An antibody aimed at the EIIB type-1 domain of the PTS system MurNAc-GlcNAc-specific EIIBC component from Staphylococcus haemolyticus faces mixed chemistry. The site sets greasy side chains among charged ones, and covering a polar group costs energy unless something replaces the water around it.

The target sequence: QQLAHHILDAVGGIDNVDNIIHCMTRVRLKINNETQVDYPKLKNIEGVLGVIQDERLQIVVGPGTVNEVSAEMVKLSGVQLGE

The starting antibody Fv: VH: EVTLKESGPALVKPTQTLTLTCTFSGFSRSTKRMNFGWIRQPPGKALEWLANINHKDLKFYNPSLKNRLTISKDTSKNQVVLTMTNMDPVDTATYYCARRGLSGFDVWGQGTMVTVSS VL: DIQMTQSPSSLSASVGDRVTITCLASEDINGYLAWYQQKPGKAPKLLIYAADELESGVPSRFSGSGSGTDYTLTISSLQPEDFATYYCQQHTIFLSTFGGGTKVEIK

Predicted structure:
């Protein structure tokens, strides 16, 4: 229900996210300070199916959810959604 | 531990431009990365949101007032600045700055009363 | 542009009463709603965020609920210190509109 809010909280708050991209199943975040990400909390969020640390922090939420979660993150943070 | 304090003129004449400064201190994060808003409250009336500025320096305004408002941050001075043009007696209010977190406005200044009259 | 309509505009209740305040959004705000308490002469204080999450340090007698356009703040057992005006707010960064407020008088 409030998946976007819980993800943003777990990754260190709205001010720790510089950019948001999504693909079919994943939200991909550019993180400012990696030490502020609470990985155990992030992995335990209901609706988070996986977490992959790569160039971006990737959060698997599934194909039916990704568009909504990404849009809600933009509404909370004002960080523009990338292409 | 974050504290906010509004400053500016207590009295403004009609048609003048109001400039308000919010100075913040006691924080553990860079002022560049903080999000802020301005809210006003006419005496005895409801809160009215004016503007937000986010950590990426994007600015958002109350649509009914957007042609009169400008918000900016000066990170070198730990300040957020609001300007409002063409002041009118109906703009008499207490003006608050506040920190905007993920949870809404979680830290508020004490407010500064601005009276608009001749 | 979203209007936030609070009701009632004021109410009187006795200590120990259950108090309910409603907030109606003109369009679906997806639970991005906050509640604030403001006492005379003071800045507002955040109570509830994300419709139903209690801010740290807020007594458990305060609770929030709702979804879509309809939201409710409940005080389960009114205390003397709960005399205040309460505001709802849509808390997205694009538009942070406040409701008109509800004044709660103890009596």
């Amino acid at each position: 229900q409030q998946l976007a809010h819980h993800i943003l909280d777990a990754v260190g708050g709205i001010d720790n996210v510089d950019n948001i991209i999504h693909c079919m199943t994943r939200v991909r975040l550019k993180i400012n300070n990696e030490t502020q990400v609470d990985y155990p909390k992030l992995k335990n969020i209901e609706g988070v199916l996986g977490v992959i640390q790569d160039e971006r922090l990737q959060i698997v939420v599934g194909p039916g959810t990704v568009n909504e979660v990404s849009a809600e993150m933009v509404k909370l943070s004002g960080v523009q959604l990338g292409e | 531990e974050v504290t906010l304090k509004e400053s500016g003129p207590a009295l403004v004449k009609p048609t003048q431009t109001l400039t308000l400064t919010c100075t913040f201190s006691g924080f553990s994060r860079s002022t560049k990365r903080m999000n802020f808003g301005w809210i006003r409250q006419p005496p005895g009336k409801a809160l009215e949101w004016l503007a937000n500025i986010n950590h990426k320096d994007l600015k958002f305004y109350n649509p009914s007032l957007k042609n009169r408002l400008t918000i900016s941050k000066d990170t070198s001075k730990n300040q957020v600045v609001l300007t409002m043009t063409n002041m009118d007696p109906v703009d008499t209010a207490t003006y608050y700055c506040a920190r905007r977190g993920l949870s809404g406005f979680d830290v508020w200044g004490q407010g500064t009363m601005v009276t608009v009259s001749s | 542009d979203i209007q936030m309509t609070q009701s009632p505009s004021s109410l009187s209740a006795s200590v120990g009463d259950r108090v309910t305040i409603t907030c109606l959004a003109s369009e679906d705000i997806n639970g991005y709603l906050a509640w604030y308490q403001q006492k005379p002469g003071k800045a507002p204080k955040l109570l509830i965020y994300a419709a139903d999450e209690l801010e740290s340090g807020v007594p458990s007698r305060f609770s929030g609920s709702g979804s879509g356009t309809d939201y409710t703040l409940t005080i389960s057992s009114l205390q003397p210190e709960d005399f205040a005006t309460y505001y709802c707010q849509q808390h997205t960064i694009f538009l942070s509109t406040f409701g008109g407020g509800t004044k709660v008088e103890i009596k």

All structures and binding outcomes here are computed, and none has been checked by experiment. Binder residues are marked VH or VL, unmarked ones belong to the target, and numbering runs sequentially along each chain. Each mutant is built on and compared with the current lead, initially the starting Fv.

The first mutant pairs VH R29→L with VL F94→M. The arginine forms a salt bridge with the target's D15 and a hydrogen bond to the G12 backbone, while the phenylalanine rests against V74 and K75. Predicted affinity falls sharply, and no reliable pose emerges. Losing the salt bridge may matter in this background, but the swaps cannot be judged separately.

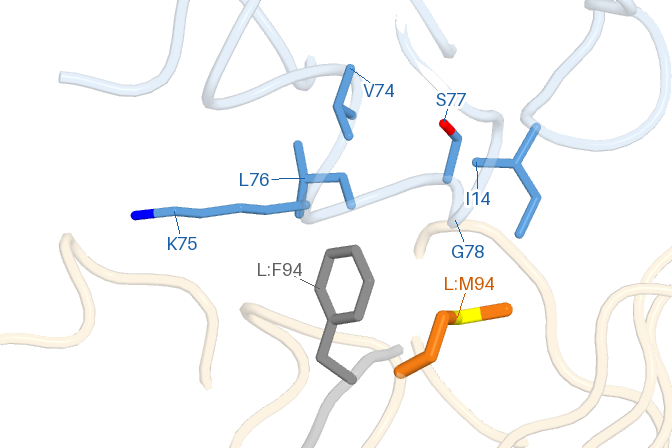
VL F94→M near target V74, K75 and L76, with the old side chain gray, the new one orange and target residues blue. Here and below, any dashes link polar atoms that lie close in one sampled model; some don't hold up in repeat predictions, and the text doesn't count them.

VH L58→N replaces a CDR-H2 leucine lying against Q80. This mutant ranks higher and becomes the current lead. The asparagine only grazes G78 and Q80, and elsewhere VH N35 meets I14 while VH R29 releases G12 and D15. A small amide may suit these polar surroundings better than a hydrocarbon.

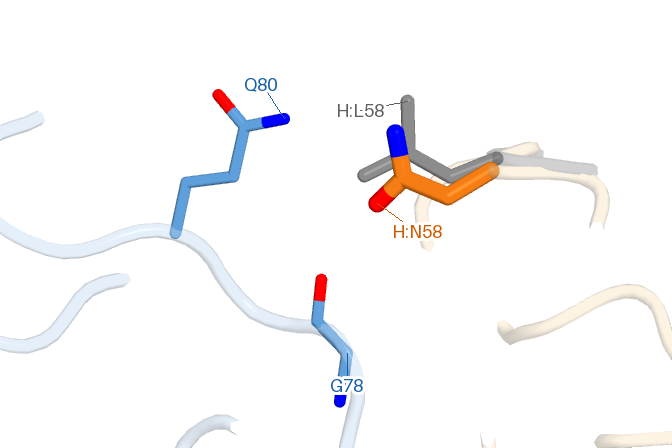
VH L58→N beside target G78 and Q80.

In CDR-H3, VH L102→W comes with VH S103→Q. The leucine nestles among H5, L8, D9, I14 and L76, and the serine brushes H5. The pair is predicted to bind worse. Tryptophan loses L8 and L76, and glutamine finds no lasting partner, so the broad indole may fit this patch less well than a branched chain.

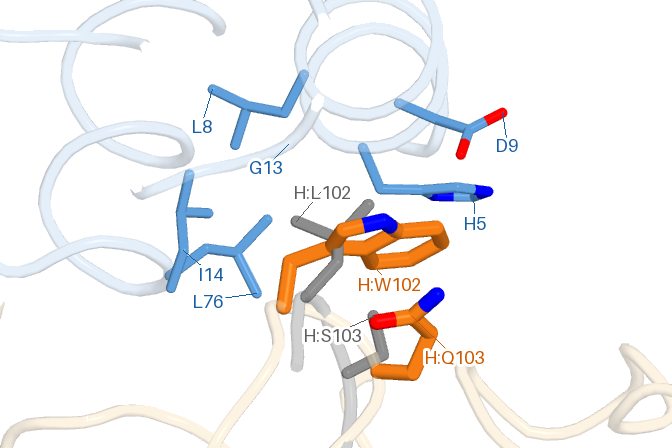
VH L102→W and VH S103→Q with target H5, L8, D9, I14 and L76.

VH G101→F puts a ring on a glycine that only skims I14. It ranks lower. The phenylalanine reaches G13, but VL F94 loses V74, suggesting that the extra bulk shifts how the Fv sits.

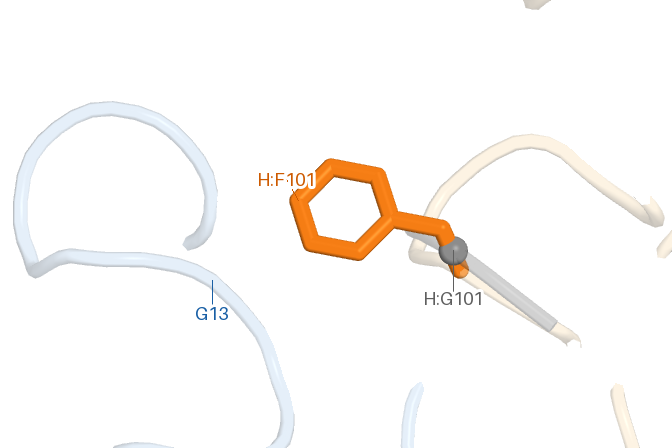
VH G101→F next to target G13.

The next mutant combines VH R33→G and VH L102→I. The CDR-H1 arginine bonds to the D15 backbone, forms a salt bridge with D18 and touches N32, while the leucine occupies the patch around L8 and I14. Predicted affinity is essentially unchanged, and the current lead stays. Isoleucine keeps that patch except for L76, and the glycine backbone bonds to D15. A new salt bridge from VH K32 to D9 may offset the lost one.

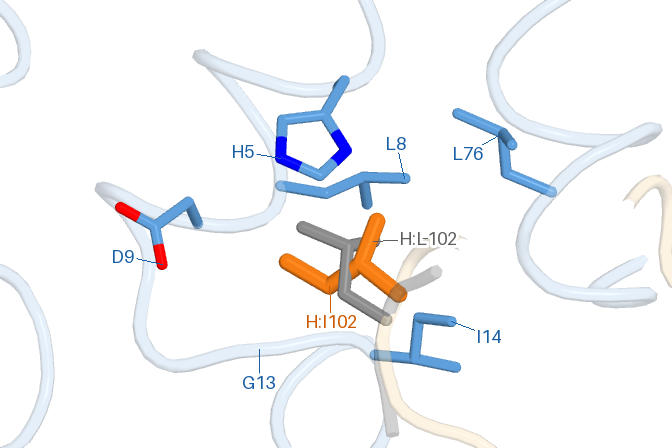
VH L102→I among target H5, L8, D9, I14 and L76.

VH R100→F removes a CDR-H3 arginine that hydrogen-bonds to the L76 backbone. The swap is expected to enhance affinity, and it is carried forward. The ring settles against I14, while backbone hydrogen bonds appear from VH L102 to H5 and from VL A50 to Q2. Covering a hydrophobic side chain probably pays better here than partly burying a charge.

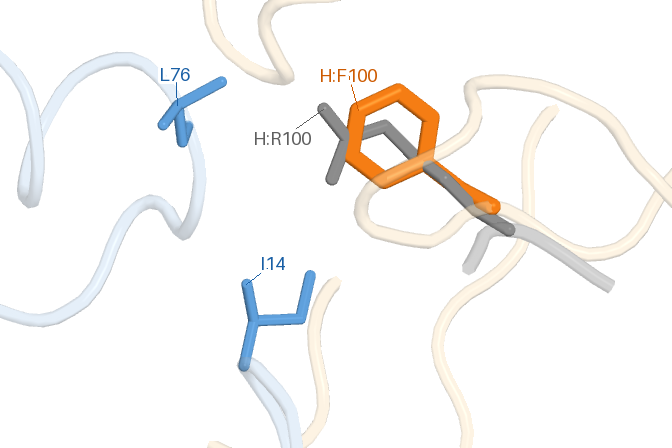
VH R100→F with target I14 and L76.

VH N35→V changes a CDR-H1 asparagine that also leans on I14. The mutant ranks far lower, with no dependable binding geometry. Although its neighbor is greasy, this position may need the amide's shape or polarity, which the branched valine cannot supply.

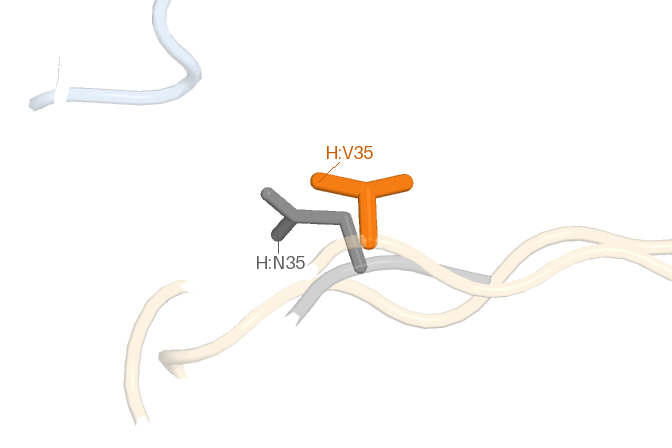
VH N35→V, with the previous binder overlaid on the new pose.

VH R33→N and VH L102→Q put amides in place of the arginine paired with D18 and the leucine touching L8, I14 and L76. The result is expected to be a much weaker binder and cannot be placed with confidence. A lost charge pair and a polar group on a greasy patch could both contribute.

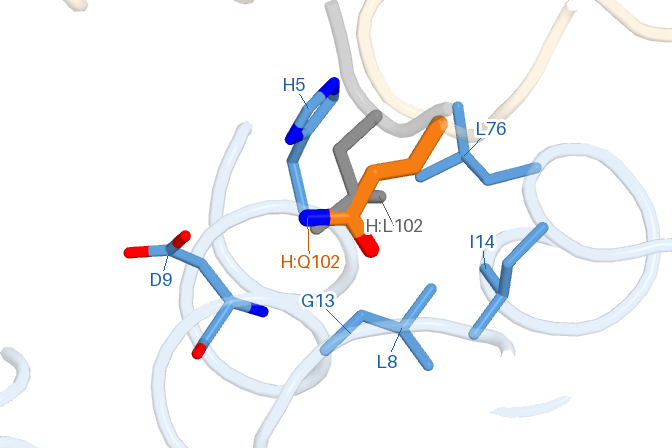
VH L102→Q amid target H5, L8, D9, I14 and L76.

VH L102→R changes the same leucine, this time alongside VL T92→E, at a CDR-L3 threonine resting on K75. Predicted affinity falls steeply, and the pose is too uncertain to read. Burying arginine among hydrocarbons is a plausible cost, though the glutamate may share the blame.

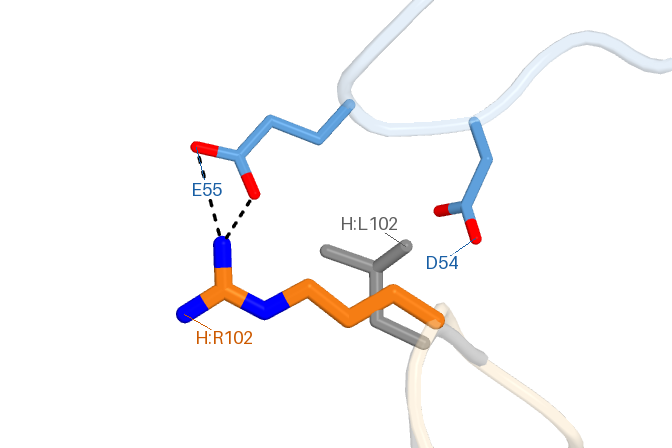
VH L102→R with target D54 and E55, the previous binder overlaid on the new pose.

VH R33→G and VH N35→G remove the CDR-H1 side chains that meet D18 and I14, respectively. This pair is predicted to bind far worse and yields no trustworthy pose. Since VH R33→G was tolerated in an earlier pairing, suspicion falls on the missing asparagine, or on the flexibility of two nearby glycines.

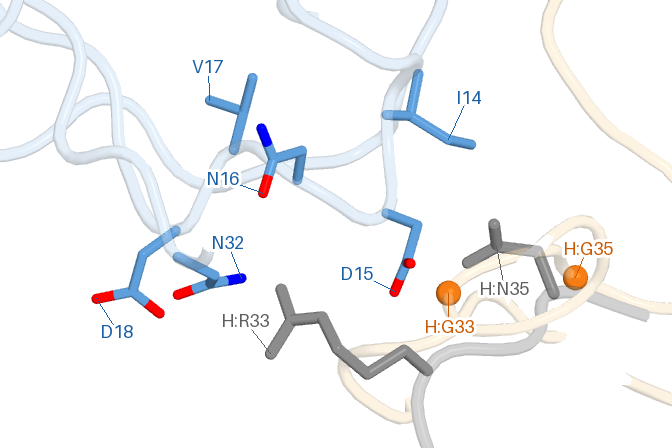
VH R33→G and VH N35→G facing target I14, D15, D18 and N32.

Over in CDR-L1, VL N30→Y accompanies VL G31→S. The asparagine hydrogen-bonds to E72, and the glycine just reaches Q2. The mutant ranks lower. Serine lies against Q2, but tyrosine makes only glancing contacts, and the bond from VL A50 to Q2 disappears. The new packing apparently fails to repay the lost hydrogen bonds.

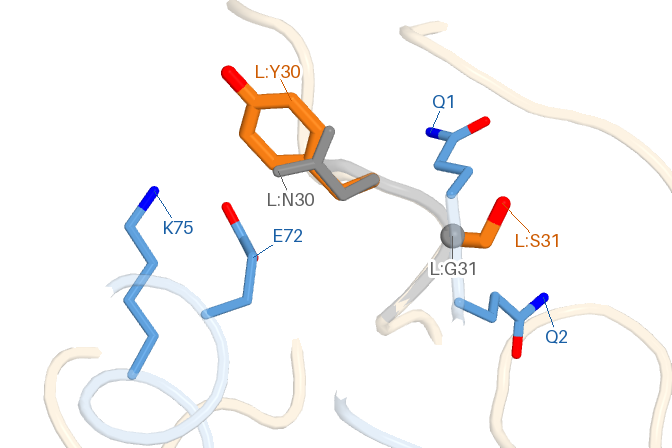
VL N30→Y and VL G31→S near target Q1, Q2, E72 and K75.

VH G101→S is tried with VL F94→M. In the current lead, the glycine skims I14 and the phenylalanine contacts V74. Predicted affinity rises, and both swaps are kept. Serine still only brushes I14, whereas methionine lies along V74 and K75 and makes a backbone-to-backbone hydrogen bond with K75. VL T92 also gains L76. A flexible side chain may let CDR-L3 settle closer, although neither swap is tested alone.

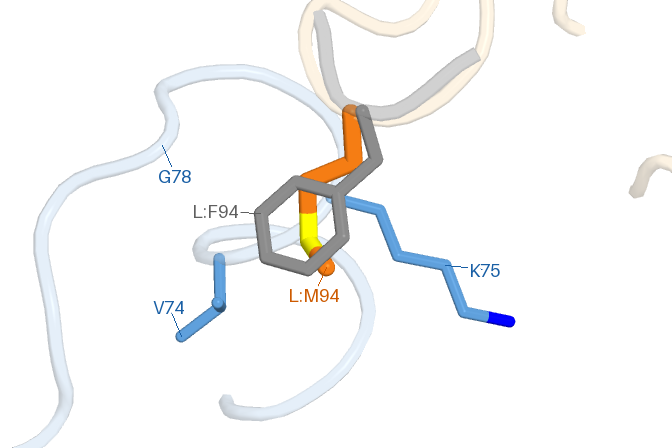
VL F94→M against target V74, K75 and G78.

VL G31→A adds a methyl group to a glycine whose backbone now bonds to Q2. It ranks about level and is not adopted. Alanine trades that bond for simple contact with Q2, and VL T92 slips off L76, seemingly at little net cost.

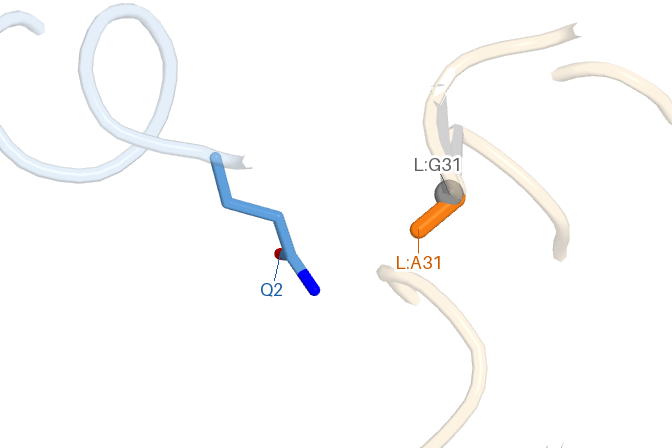
VL G31→A beside target Q2.

Another mutant joins VH R33→G to VL T92→Y. The arginine engages D15, D18 and N32, and the threonine touches K75 and L76. Together the swaps are expected to reduce affinity. Tyrosine bonds to K75 and meets E72, and VH K32 takes over the D18 salt bridge, but VH L102 loses its bond to H5 and VL A50 its bond to Q2. The larger ring may nudge the Fv aside, though the glycine could contribute too.

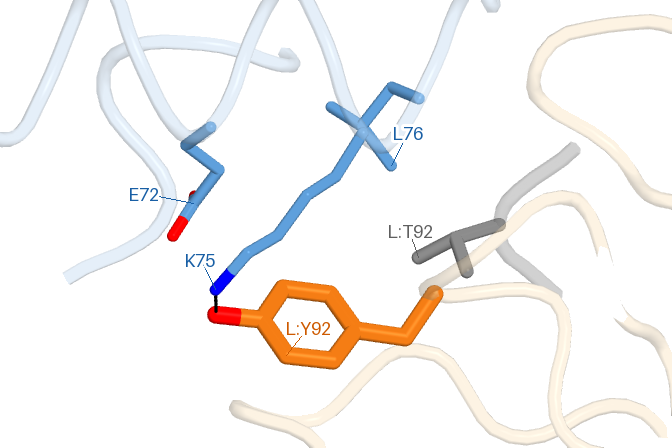
VL T92→Y with target E72, K75 and L76.

VL I93→E introduces an acid where isoleucine contacts L76 and S77 and shares a backbone hydrogen bond with K75. Predicted affinity holds steady, leaving the current lead in place. Glutamate merely grazes K75, while VL M94 picks up S77 and VL Y32 reaches H5. Other contacts vanish, so the structure does not clearly explain the tie.

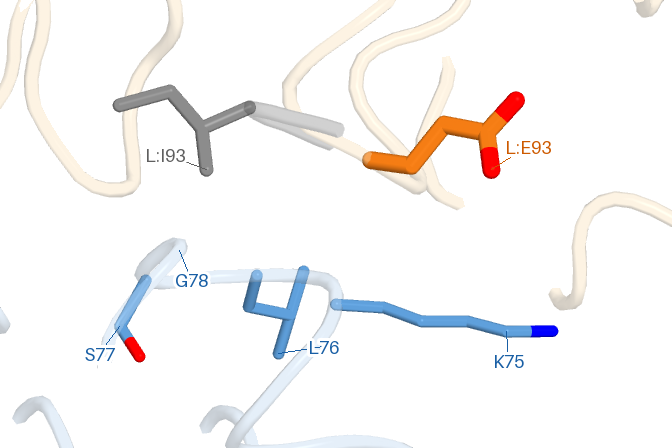
VL I93→E alongside target K75, L76, S77 and G78.

VH K56→I replaces a CDR-H2 lysine that lies against D18 without forming a salt bridge. The mutant is predicted to bind about as well and is set aside. Isoleucine touches V79 instead, and VH N58 bonds to Q80 and the G78 backbone, suggesting that this charge is dispensable.

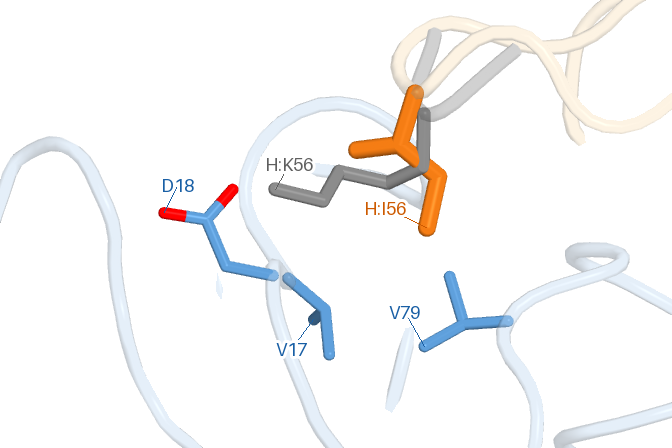
VH K56→I near target V17, D18 and V79.

VH R29→L is paired with VH S103→K. By now the arginine only brushes Q36, and the serine has no regular target partner. The ranking hardly moves, so the current lead stands. Neither new side chain holds on to the target. Unlike in the first mutant, VH R29 has no salt bridge to lose, which may explain the tolerance.

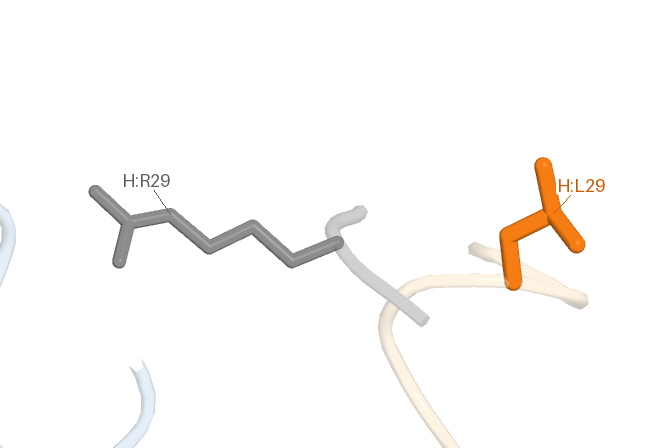
VH R29→L, with the previous binder superimposed on the new pose.

VH N35→K and VL M94→F alter the asparagine against I14 and the methionine along V74 and K75. This mutant ranks much lower. Lysine keeps I14 and gains a salt bridge to D15, yet hydrogen bonds to the target backbone are lost from VH N54 to S77, VH H55 to I14 and VL position 94 to K75. Earlier leads carried the phenylalanine, so displacement of CDR-H2 by the long lysine seems the likelier main cause.

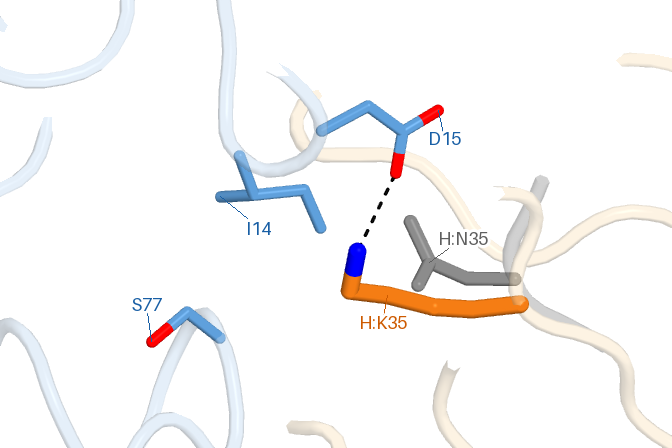
VH N35→K with target I14, D15 and S77.

The best design overall carries VH L58→N, VH R100→F, VH G101→S and VL F94→M. It is predicted to bind far better than the start, with a confidently modelled interface.

Its sequence: VH: EVTLKESGPALVKPTQTLTLTCTFSGFSRSTKRMNFGWIRQPPGKALEWLANINHKDNKFYNPSLKNRLTISKDTSKNQVVLTMTNMDPVDTATYYCARFSLSGFDVWGQGTMVTVSS VL: DIQMTQSPSSLSASVGDRVTITCLASEDINGYLAWYQQKPGKAPKLLIYAADELESGVPSRFSGSGSGTDYTLTISSLQPEDFATYYCQQHTIMLSTFGGGTKVEIK

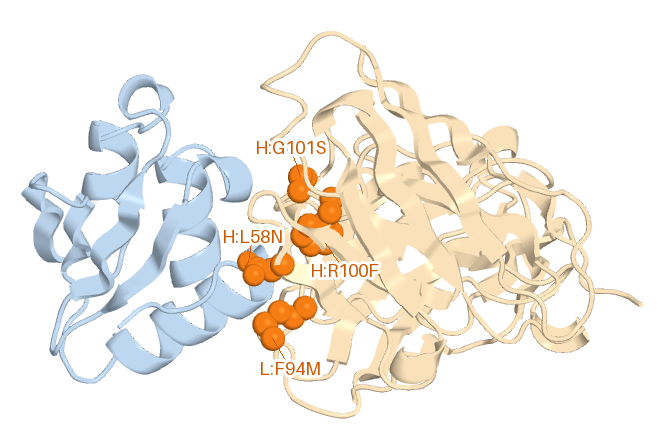
The final complex, with the target pale blue, the binder pale orange and side chains that differ from the start as orange spheres.

The predictions favor a hydrophobic center surrounded by hydrogen bonds, many involving backbone. In CDR-H3, that means phenylalanine at VH 100 against I14, a small residue at VH 101, and leucine or perhaps isoleucine at VH 102. Asparagine is preferred at VH 35 and VH 58. Around the center, VH N54 and VH H55 hold the target backbone and VH R33 pairs with D18, though the first two are never varied and the arginine is replaceable in one pairing.

On the light chain, the favored arrangement has VL N30 and VL Y32 bonding to E72, with threonine at VL 92 and methionine at VL 94 along V74 to L76. VL 93 and VH 56 appear more forgiving. The predictions argue against replacing VH N35 or putting a bulky ring at VH 101. Less directly, since the evidence comes from paired swaps, they also disfavor tyrosine at VL 30 or VL 92 and an oversized, polar or charged side chain at VH 102.